The target is PyrI, the regulatory subunit of bacterial aspartate carbamoyltransferase: MINVSKLKKGIIIDHIEAGHGFEIYKELHLNDIDDVVVLLKNIPSKKMKQKDLIKIETDMQIDMTVLGLIDPNVTINFVKNGELCKKISLTLPTVVNGIMTCKNPRCITQYEDVKEIKFYLVNEEKKQYRCEYCDAYTTFIEET

The starting design is an 87-residue minibinder: QAVVLSPDDVDKALEKLNEENKENGGLFQVIAFDKKKGKAVAANPGSKLFKENYDYIVEQFDKLSFGEDDDDFELIKEYFKKAAKAQ

In silico complex, binder last:
């Protein structure tokens, strides 16, 4: 049956770098969604060779800054009334406020209750940010 | 590997599957949850569970098509067909 199963309402997060889909699932708290949620991991892709993909069959708010920090290459498709109503391509945030913490043990933010810390992108390839208070470098996604 | 998930334990199941995926070199997985119908499926292509739920999985994938927006649609569909028929 062709076209019988089109998504009526929801969000499709496409072009997720393979391996990032689970992190996005967790950051968006998709386990709290009662409607259908689909995660496809390591599916084939012509341009990316492999990708992850998430489909959410309901409307919800998406934190674009957090998502961009995880995977700046994703495309977010919003569907309403069976039609694509909005398509957003993310970019790596150039300024991040309130999401990251400074890892420099000598930074004043380790000793003061600073509510929000600005971080400025200094290396796009390494996703490296500079703390506004001490100029130390850090990344949002830790390596394991 | 494949598992039928309880919708109430989705977080624990996802953590386990993610750890298994790392150990198995990032094997392909389809994970679909429908809490309203009490159905949760996580399956690697080629597994018994994937084959038993093929129509459901393809139905969820067909809902992702929006014409010309993603050129990967046919590639993924052919991959699912091959995985369902593989030994």
């Amino acid at each position: 049956m062709i076209n019988v199963s089109k998504l009526k309402k929801g969000i499709i997060i496409d072009h997720i770098e393979a391996g990032h889909g689970f992190e996005i699932y967790k950051e968006l708290h998709l386990n709290d969604i009662d409607d259908v949620v689909v995660l496809l991991k390591n599916i084939p892709s012509k341009k990316m060779k492999q990708k992850d993909l998430i489909k959410i069959e309901t409307d919800m708010q998406i934190d674009m800054t957090v998502l961009g920090l995880i995977d700046p290459n994703v495309t977010i498709n919003f569907v309403k009334n069976g039609e694509l109503c909005k398509k957003i391509s993310l970019t790596l945030p150039t300024v991040v406020n309130g999401i990251m913490t400074c890892k420099n043990p000598r930074c004043i933010t380790q000793y003061e209750d600073v509510k929000e810390i600005k971080f400025y992108l200094v290396n796009e390839e390494k996703k490296q940010y500079r703390c506004e208070y001490c100029d130390a470098y850090t990344t949002f996604i830790e390596e394991t | 590997q494949a598992v039928v998930l309880s919708p109430d334990d989705v977080d624990k199941a996802l953590e386990k599957l993610n750890e298994e995926n790392k150990e198995n070199g990032g094997l392909f997985q389809v994970i679909a949850f429908d809490k309203k119908k009490g159905k949760a499926v996580a399956a690697n292509p080629g597994s018994k569970l994937f084959k038993e739920n093929y129509d459901y999985i393809v139905e969820q994938f067909d809902k992702l098509s929006f014409g010309e927006d993603d050129d990967d649609f046919e590639l993924i569909k052919e991959y699912f067909k091959k995985a369902a028929k593989a030994q």

At the site, the binder's second strand pairs with the target strand running from V37 to K41. Its first helix lies against target F22, Y25 and N31, its second reaches target K55 and E57, and its third covers target I43 to S45. Every structure and binding outcome here is a prediction from a modeled interface, not a measurement.

## Step 1: Q29H

Is binding predicted to survive Q29H intact? Yes, intact. On the binder's second strand, histidine lies against target K41 and keeps the backbone hydrogen bond to it, as glutamine does. That pairing needs no particular side chain, which may explain the tolerance. The starting design stays.

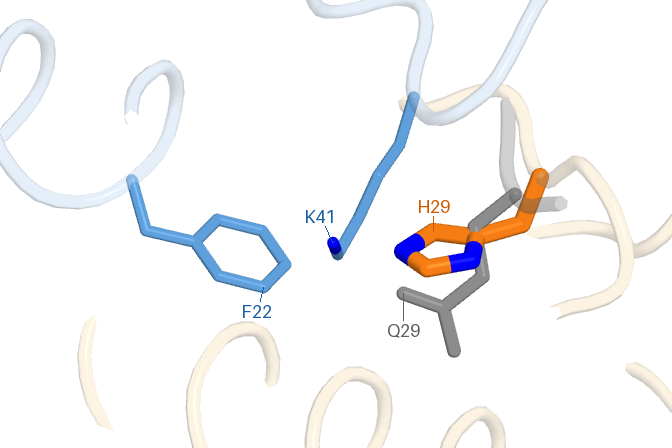
Q29H beside target F22 and K41, with the old side chain gray, the new one orange and target residues blue. Only one of the repeated predictions is pictured each time, with dashes for its possible hydrogen bonds; only those that persist from model to model count as bonds in the text.

## Step 2: Y79A

Could Y79A weaken the interaction with the target? Unlikely; predicted binding stays similar. Alanine in the binder's third helix still touches target P44, so the tyrosine ring seems dispensable. The substitution is not kept.

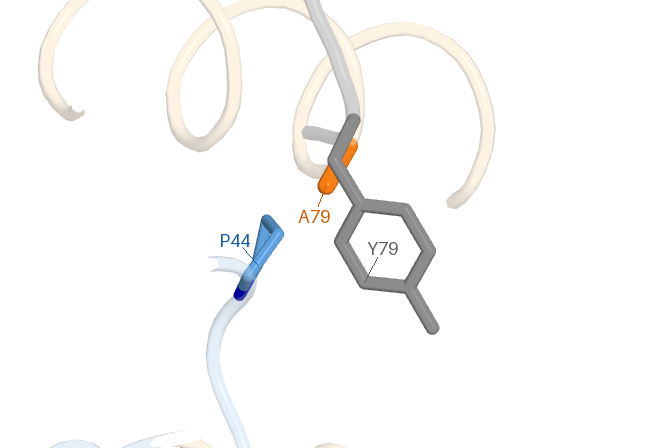
Y79A beside target P44.

## Step 3: D11H

Is the D11H variant expected to bind less or more avidly than the best design so far? About equally. In the binder's first helix, aspartate hydrogen-bonds to target N31, while histidine rests against target K26 and N31 without that bond. The trade appears even, and aspartate stays.

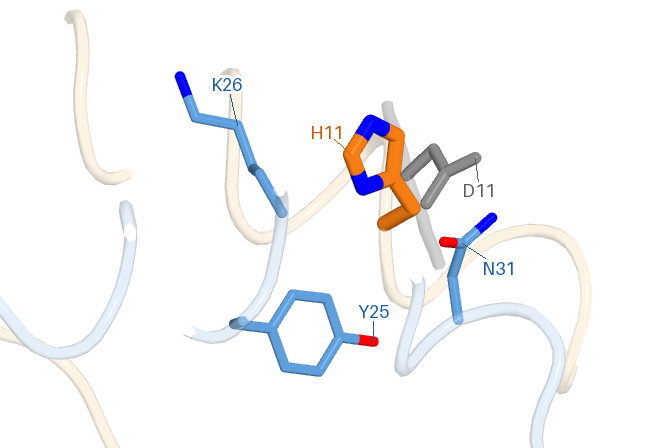
D11H with target Y25, K26 and N31.

## Step 4: K63R

Predict the consequence of K63R for target engagement. Probably much stronger engagement. In the binder's second helix, arginine keeps lysine's salt bridge to target E57 but gives up the contact with target K6. Nearby, binder F61 gains target K55, L64 trades target I12 for V36, and Q60 loses its hydrogen bonds to target K55.

Arginine's broad charged group may suit the carboxylate better and let its neighbors resettle, though the contacts don't fully explain so large a gain. K63R is carried forward.

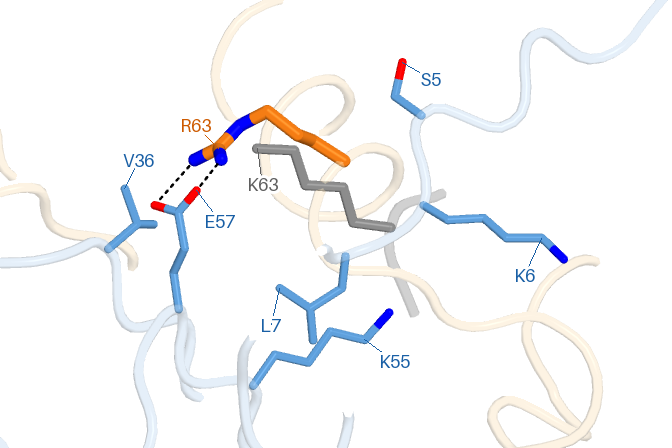
K63R with target K6, V36, K55 and E57.

## Step 5: E68Q

Is E68Q harmful or helpful to the modeled complex? Neither; roughly neutral. Neither side chain steadily touches the target from this position in the loop between the binder's second and third helices, so its charge seems to matter little. Glutamate stays.

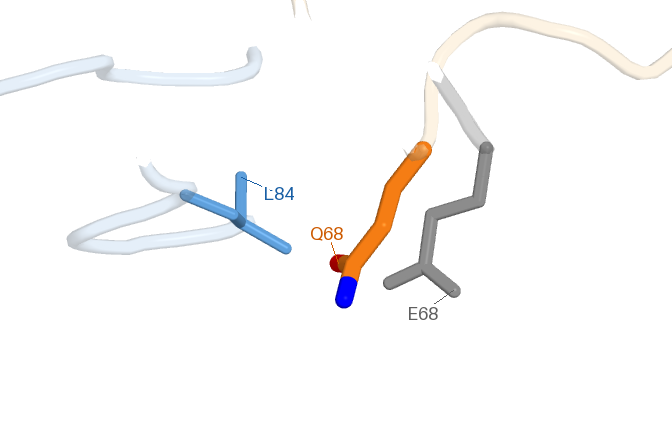
E68Q near target L84.

## Step 6: P45V/F66Y

Predict the direction in which P45V/F66Y shifts affinity. Upward; affinity likely rises. Binder loop position 45 has no steady target contact before or after. At loop position 66, tyrosine keeps phenylalanine's hydrophobic contacts with target I12, V79 and L84 and adds a hydrogen bond to target N77.

A ring with a polar tip plausibly suits this greasy patch with a polar rim, but the substitutions are not tested apart. Both join K63R in the best design so far.

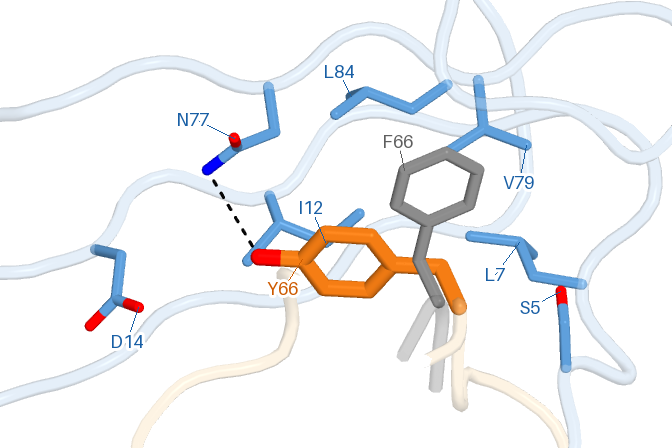
F66Y with target I12, N77, V79 and L84.

## Step 7: I76D

Is binding predicted to survive I76D intact? No, it weakens sharply. Isoleucine in the binder's third helix nestles against target I43, and with aspartate no reliable bound arrangement emerges. Burying a charge against a hydrophobic surface is the likely cost, and isoleucine stays.

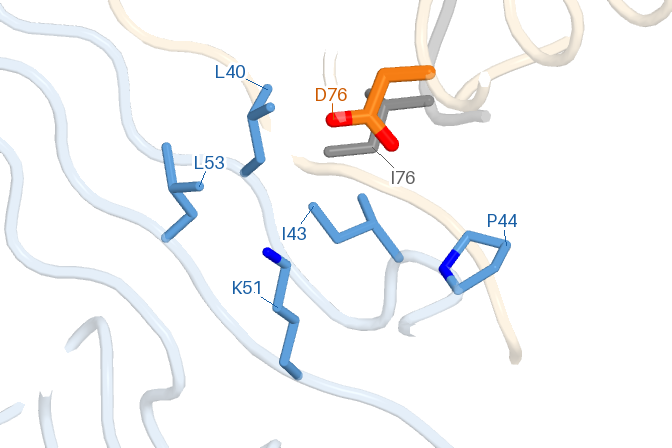
I76D with target L40, I43, P44 and L53.

## Step 8: N18E/Q29K

Could N18E/Q29K weaken the interaction with the target? Yes, it likely does. Binder E18, in the first helix, still touches target F22 and gains a salt bridge to target K41. Binder K29 keeps the strand pairing but loses the extra hydrogen bond that glutamine now makes to the backbone of target K41. That loss, or placing one lysine near another, may outweigh the bridge. Neither substitution is kept.

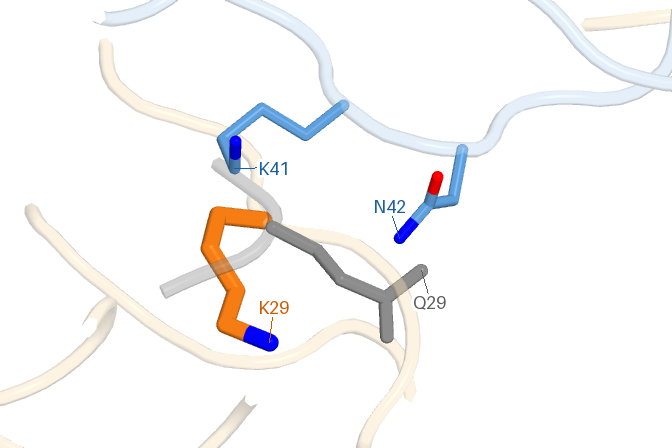
Q29K with target K41 and N42.

## Step 9: Q29H

Is Q29H now expected to bind less or more avidly than the best design so far? Less avidly. Histidine keeps the strand pairing and touches target K41, but loses glutamine's extra bond to that residue's backbone. The starting design lacks this bond, which may be why the same substitution is neutral in step 1. Glutamine stays.

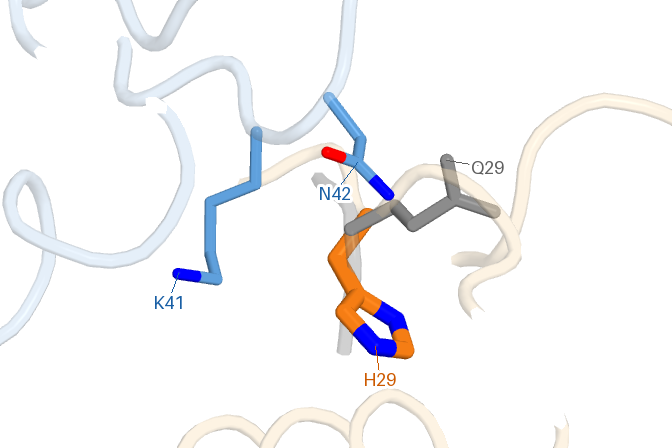
Q29H with target K41 and N42.

## Step 10: I31L/E68S

Predict the consequence of I31L/E68S for target engagement. Probably weaker engagement. On the binder's second strand, leucine keeps the backbone pairing with target L39 but swaps side-chain contacts with target F22 and L39 for Y25. Position 68 still has no steady contact. Isoleucine's shape and preference for strands make its loss the likelier cause, though it is not isolated. Both substitutions are dropped.

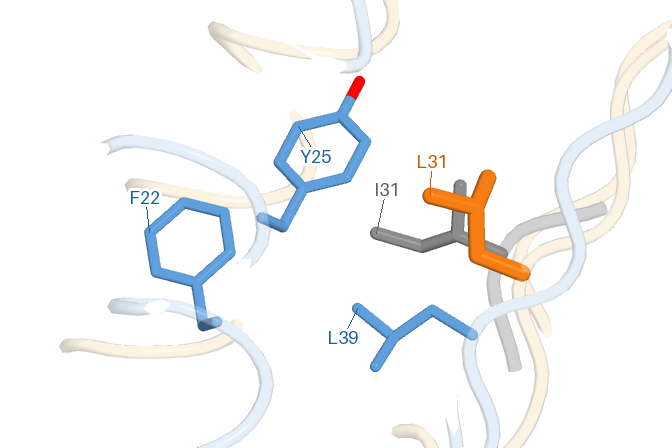
I31L with target F22, Y25 and L39.

## Step 11: F73Y/L75F

Is F73Y/L75F harmful or helpful to the modeled complex? Harmful. In the binder's third helix, Y73 loses phenylalanine's contact with target N3, while F75 keeps target P44 and S45 and also reaches K46. The bulkier pair may seat the helix less well, and neither is kept.

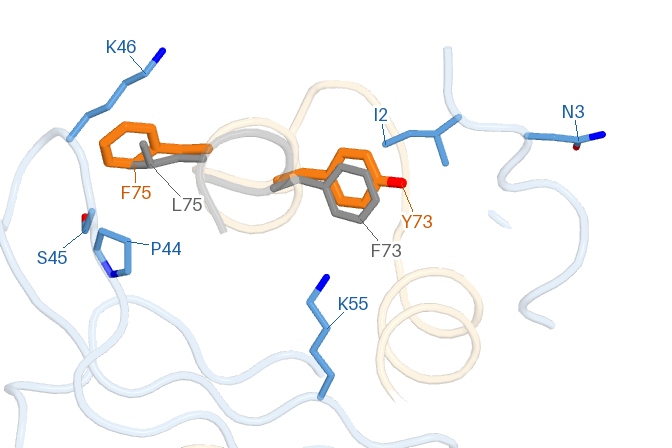
F73Y/L75F with target N3, P44, S45 and K46.

## Step 12: F33Y/D62E

Predict the direction in which F33Y/D62E shifts affinity. Downward; affinity likely drops. On the binder's second strand, tyrosine keeps target Y25 and V37 and hydrogen-bonds to the backbone of target L30, but loses target N31. In the second helix, E62 loses aspartate's faint contact with target K6. Either change could be responsible, and both are dropped.

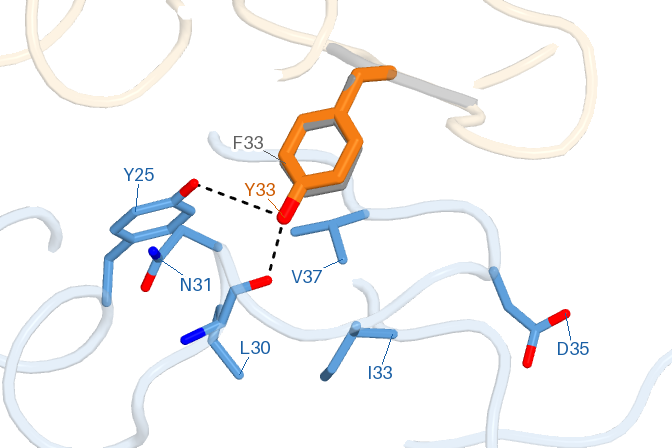
F33Y with target Y25, L30, N31 and V37.

## Step 13: R63M/D69Y

Is binding predicted to survive R63M/D69Y intact? No, it weakens. Binder M63 touches target L7 instead of V36 and cannot form the salt bridge to target E57. In the following loop, Y69 loses aspartate's contact with target L84 and its bridge to K87. Binder Y66 also loses target I12 and N77. The missing charge pairs probably matter, though their shares are unknown. R63 and D69 stay.

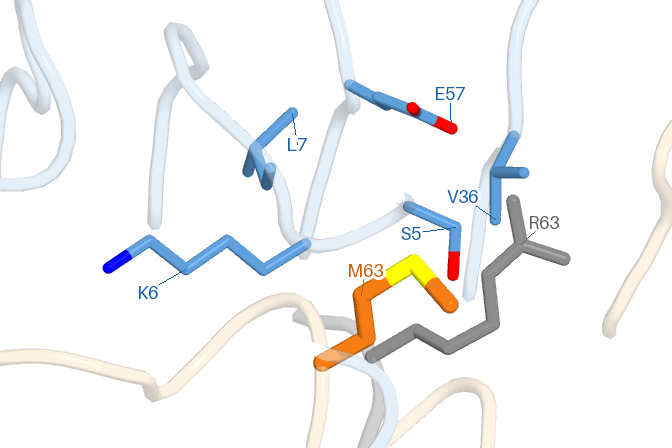
R63M with target L7, V36 and E57.

## Step 14: F80M

Could F80M weaken the interaction with the target? Yes, it likely does. Phenylalanine in the binder's third helix leans on target L40, whereas methionine makes no steady contact. A flexible chain seems to fill this space less well than a rigid ring, so phenylalanine stays.

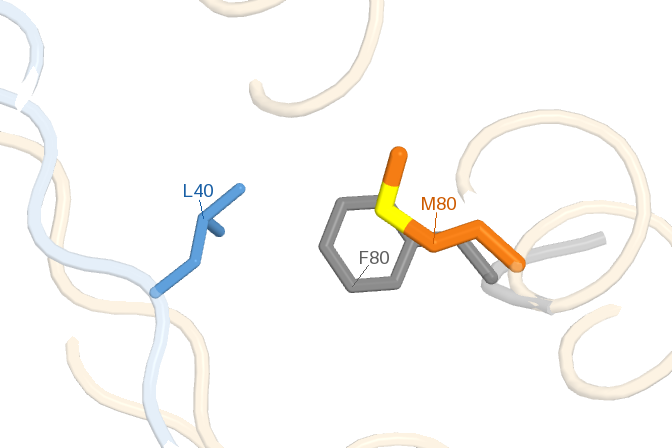
F80M beside target L40.

## Step 15: S65P

Is the S65P variant expected to bind less or more avidly than the best design so far? Less avidly. Serine, in the binder loop after the second helix, hydrogen-bonds to the backbone of target V4, K6 and L7. Proline instead touches target V79 and G82, and the binder shifts. Having neither a hydroxyl nor a backbone NH, it probably cannot sustain that network. Serine stays.

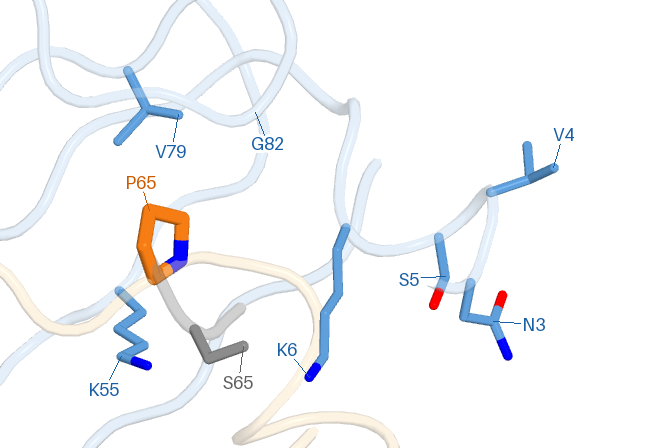
S65P with target V4, K6, V79 and G82.

## Step 16: F33Y

Predict the consequence of F33Y alone for target engagement. Probably weaker engagement. Phenylalanine sits against target Y25, N31 and V37 and pairs with the V37 backbone, while tyrosine here only grazes target N31, I33 and D35 to V37. The hydroxyl appears to fit poorly and could account for step 12 without D62E. Phenylalanine stays.

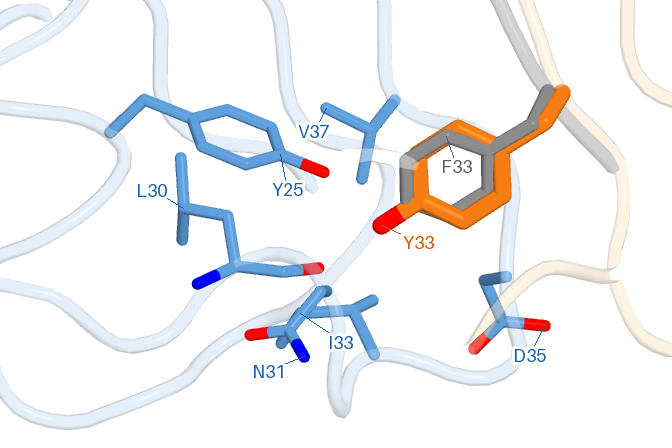
F33Y with target Y25, N31, I33, D35 and V37.

## Step 17: D70A

Is D70A harmful or helpful to the modeled complex? Harmful. This binder loop aspartate hydrogen-bonds to target N3 and forms a salt bridge with target K55, whereas alanine merely brushes target I12, D14 and L53. Binder Y66 also loses target N77. The carboxylate probably anchors the loop, and it stays.

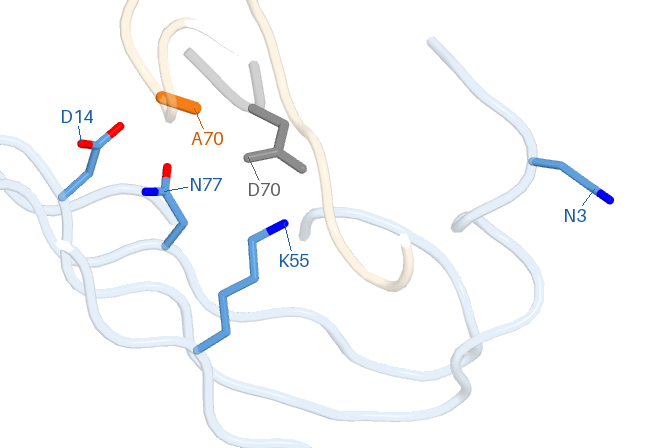
D70A with target N3, D14, K55 and N77.

## Step 18: G67L

Predict the direction in which G67L shifts affinity. Downward; affinity likely drops steeply. The binder's loop glycine hydrogen-bonds through its backbone to target N3. Leucine touches target I12 and L84 instead, the binder shifts, and its Q29 loses the strand pairing with target K41. The loop probably needs glycine's small size or flexibility, so leucine is dropped.

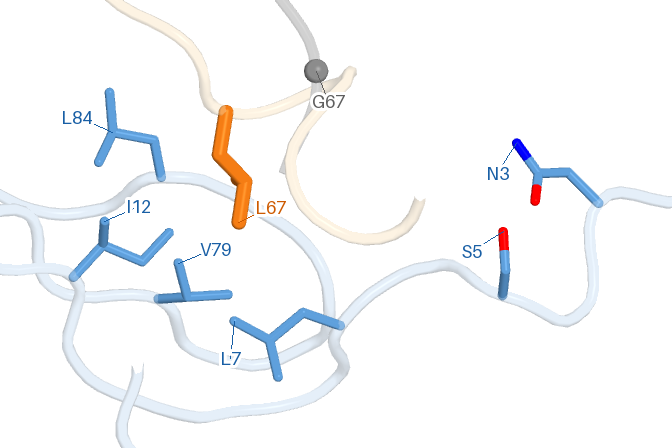
G67L with target N3, I12 and L84.

## What the target wants

The best design overall carries P45V/K63R/F66Y and is predicted to bind far better than the start, with a confidently modeled interface: QAVVLSPDDVDKALEKLNEENKENGGLFQVIAFDKKKGKAVAANVGSKLFKENYDYIVEQFDRLSYGEDDDDFELIKEYFKKAAKAQ

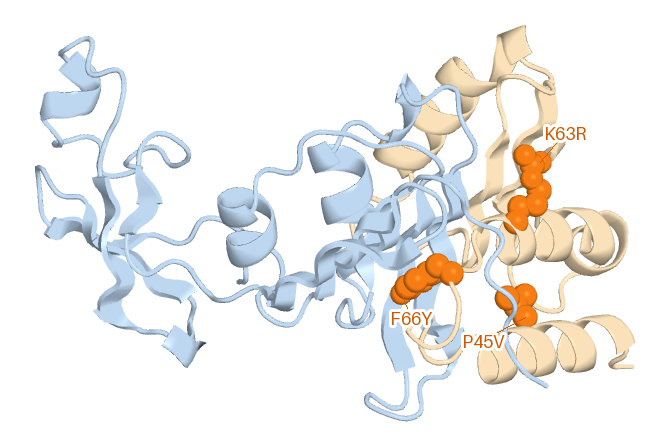
The final complex, with the target pale blue, the binder pale orange and side chains that differ from the start as orange spheres.

The predictions favor a binder strand paired with target V37 to K41, carrying glutamine at 29, probably isoleucine at 31, and phenylalanine at 33 against target Y25. In the third helix, they favor hydrophobic I76 and F80 against target I43 and L40.

Between these regions, they favor arginine at binder 63 facing target E57, then a loop with hydrogen-bonding S65, small G67 and acidic D70 facing target K55. Binder Y66, spanning target I12, V79, L84 and N77, and D69, facing target K87, also look useful, though each is tested only alongside another change. Binder positions 11, 68 and 79 tolerate their single substitutions in the designs where they are tried.

The predictions argue most strongly against a negative charge at binder 76 and bulk at 67. They also disfavor proline at 65, a hydroxyl on the ring at 33, methionine at 80, and giving up the salt bridges to the target.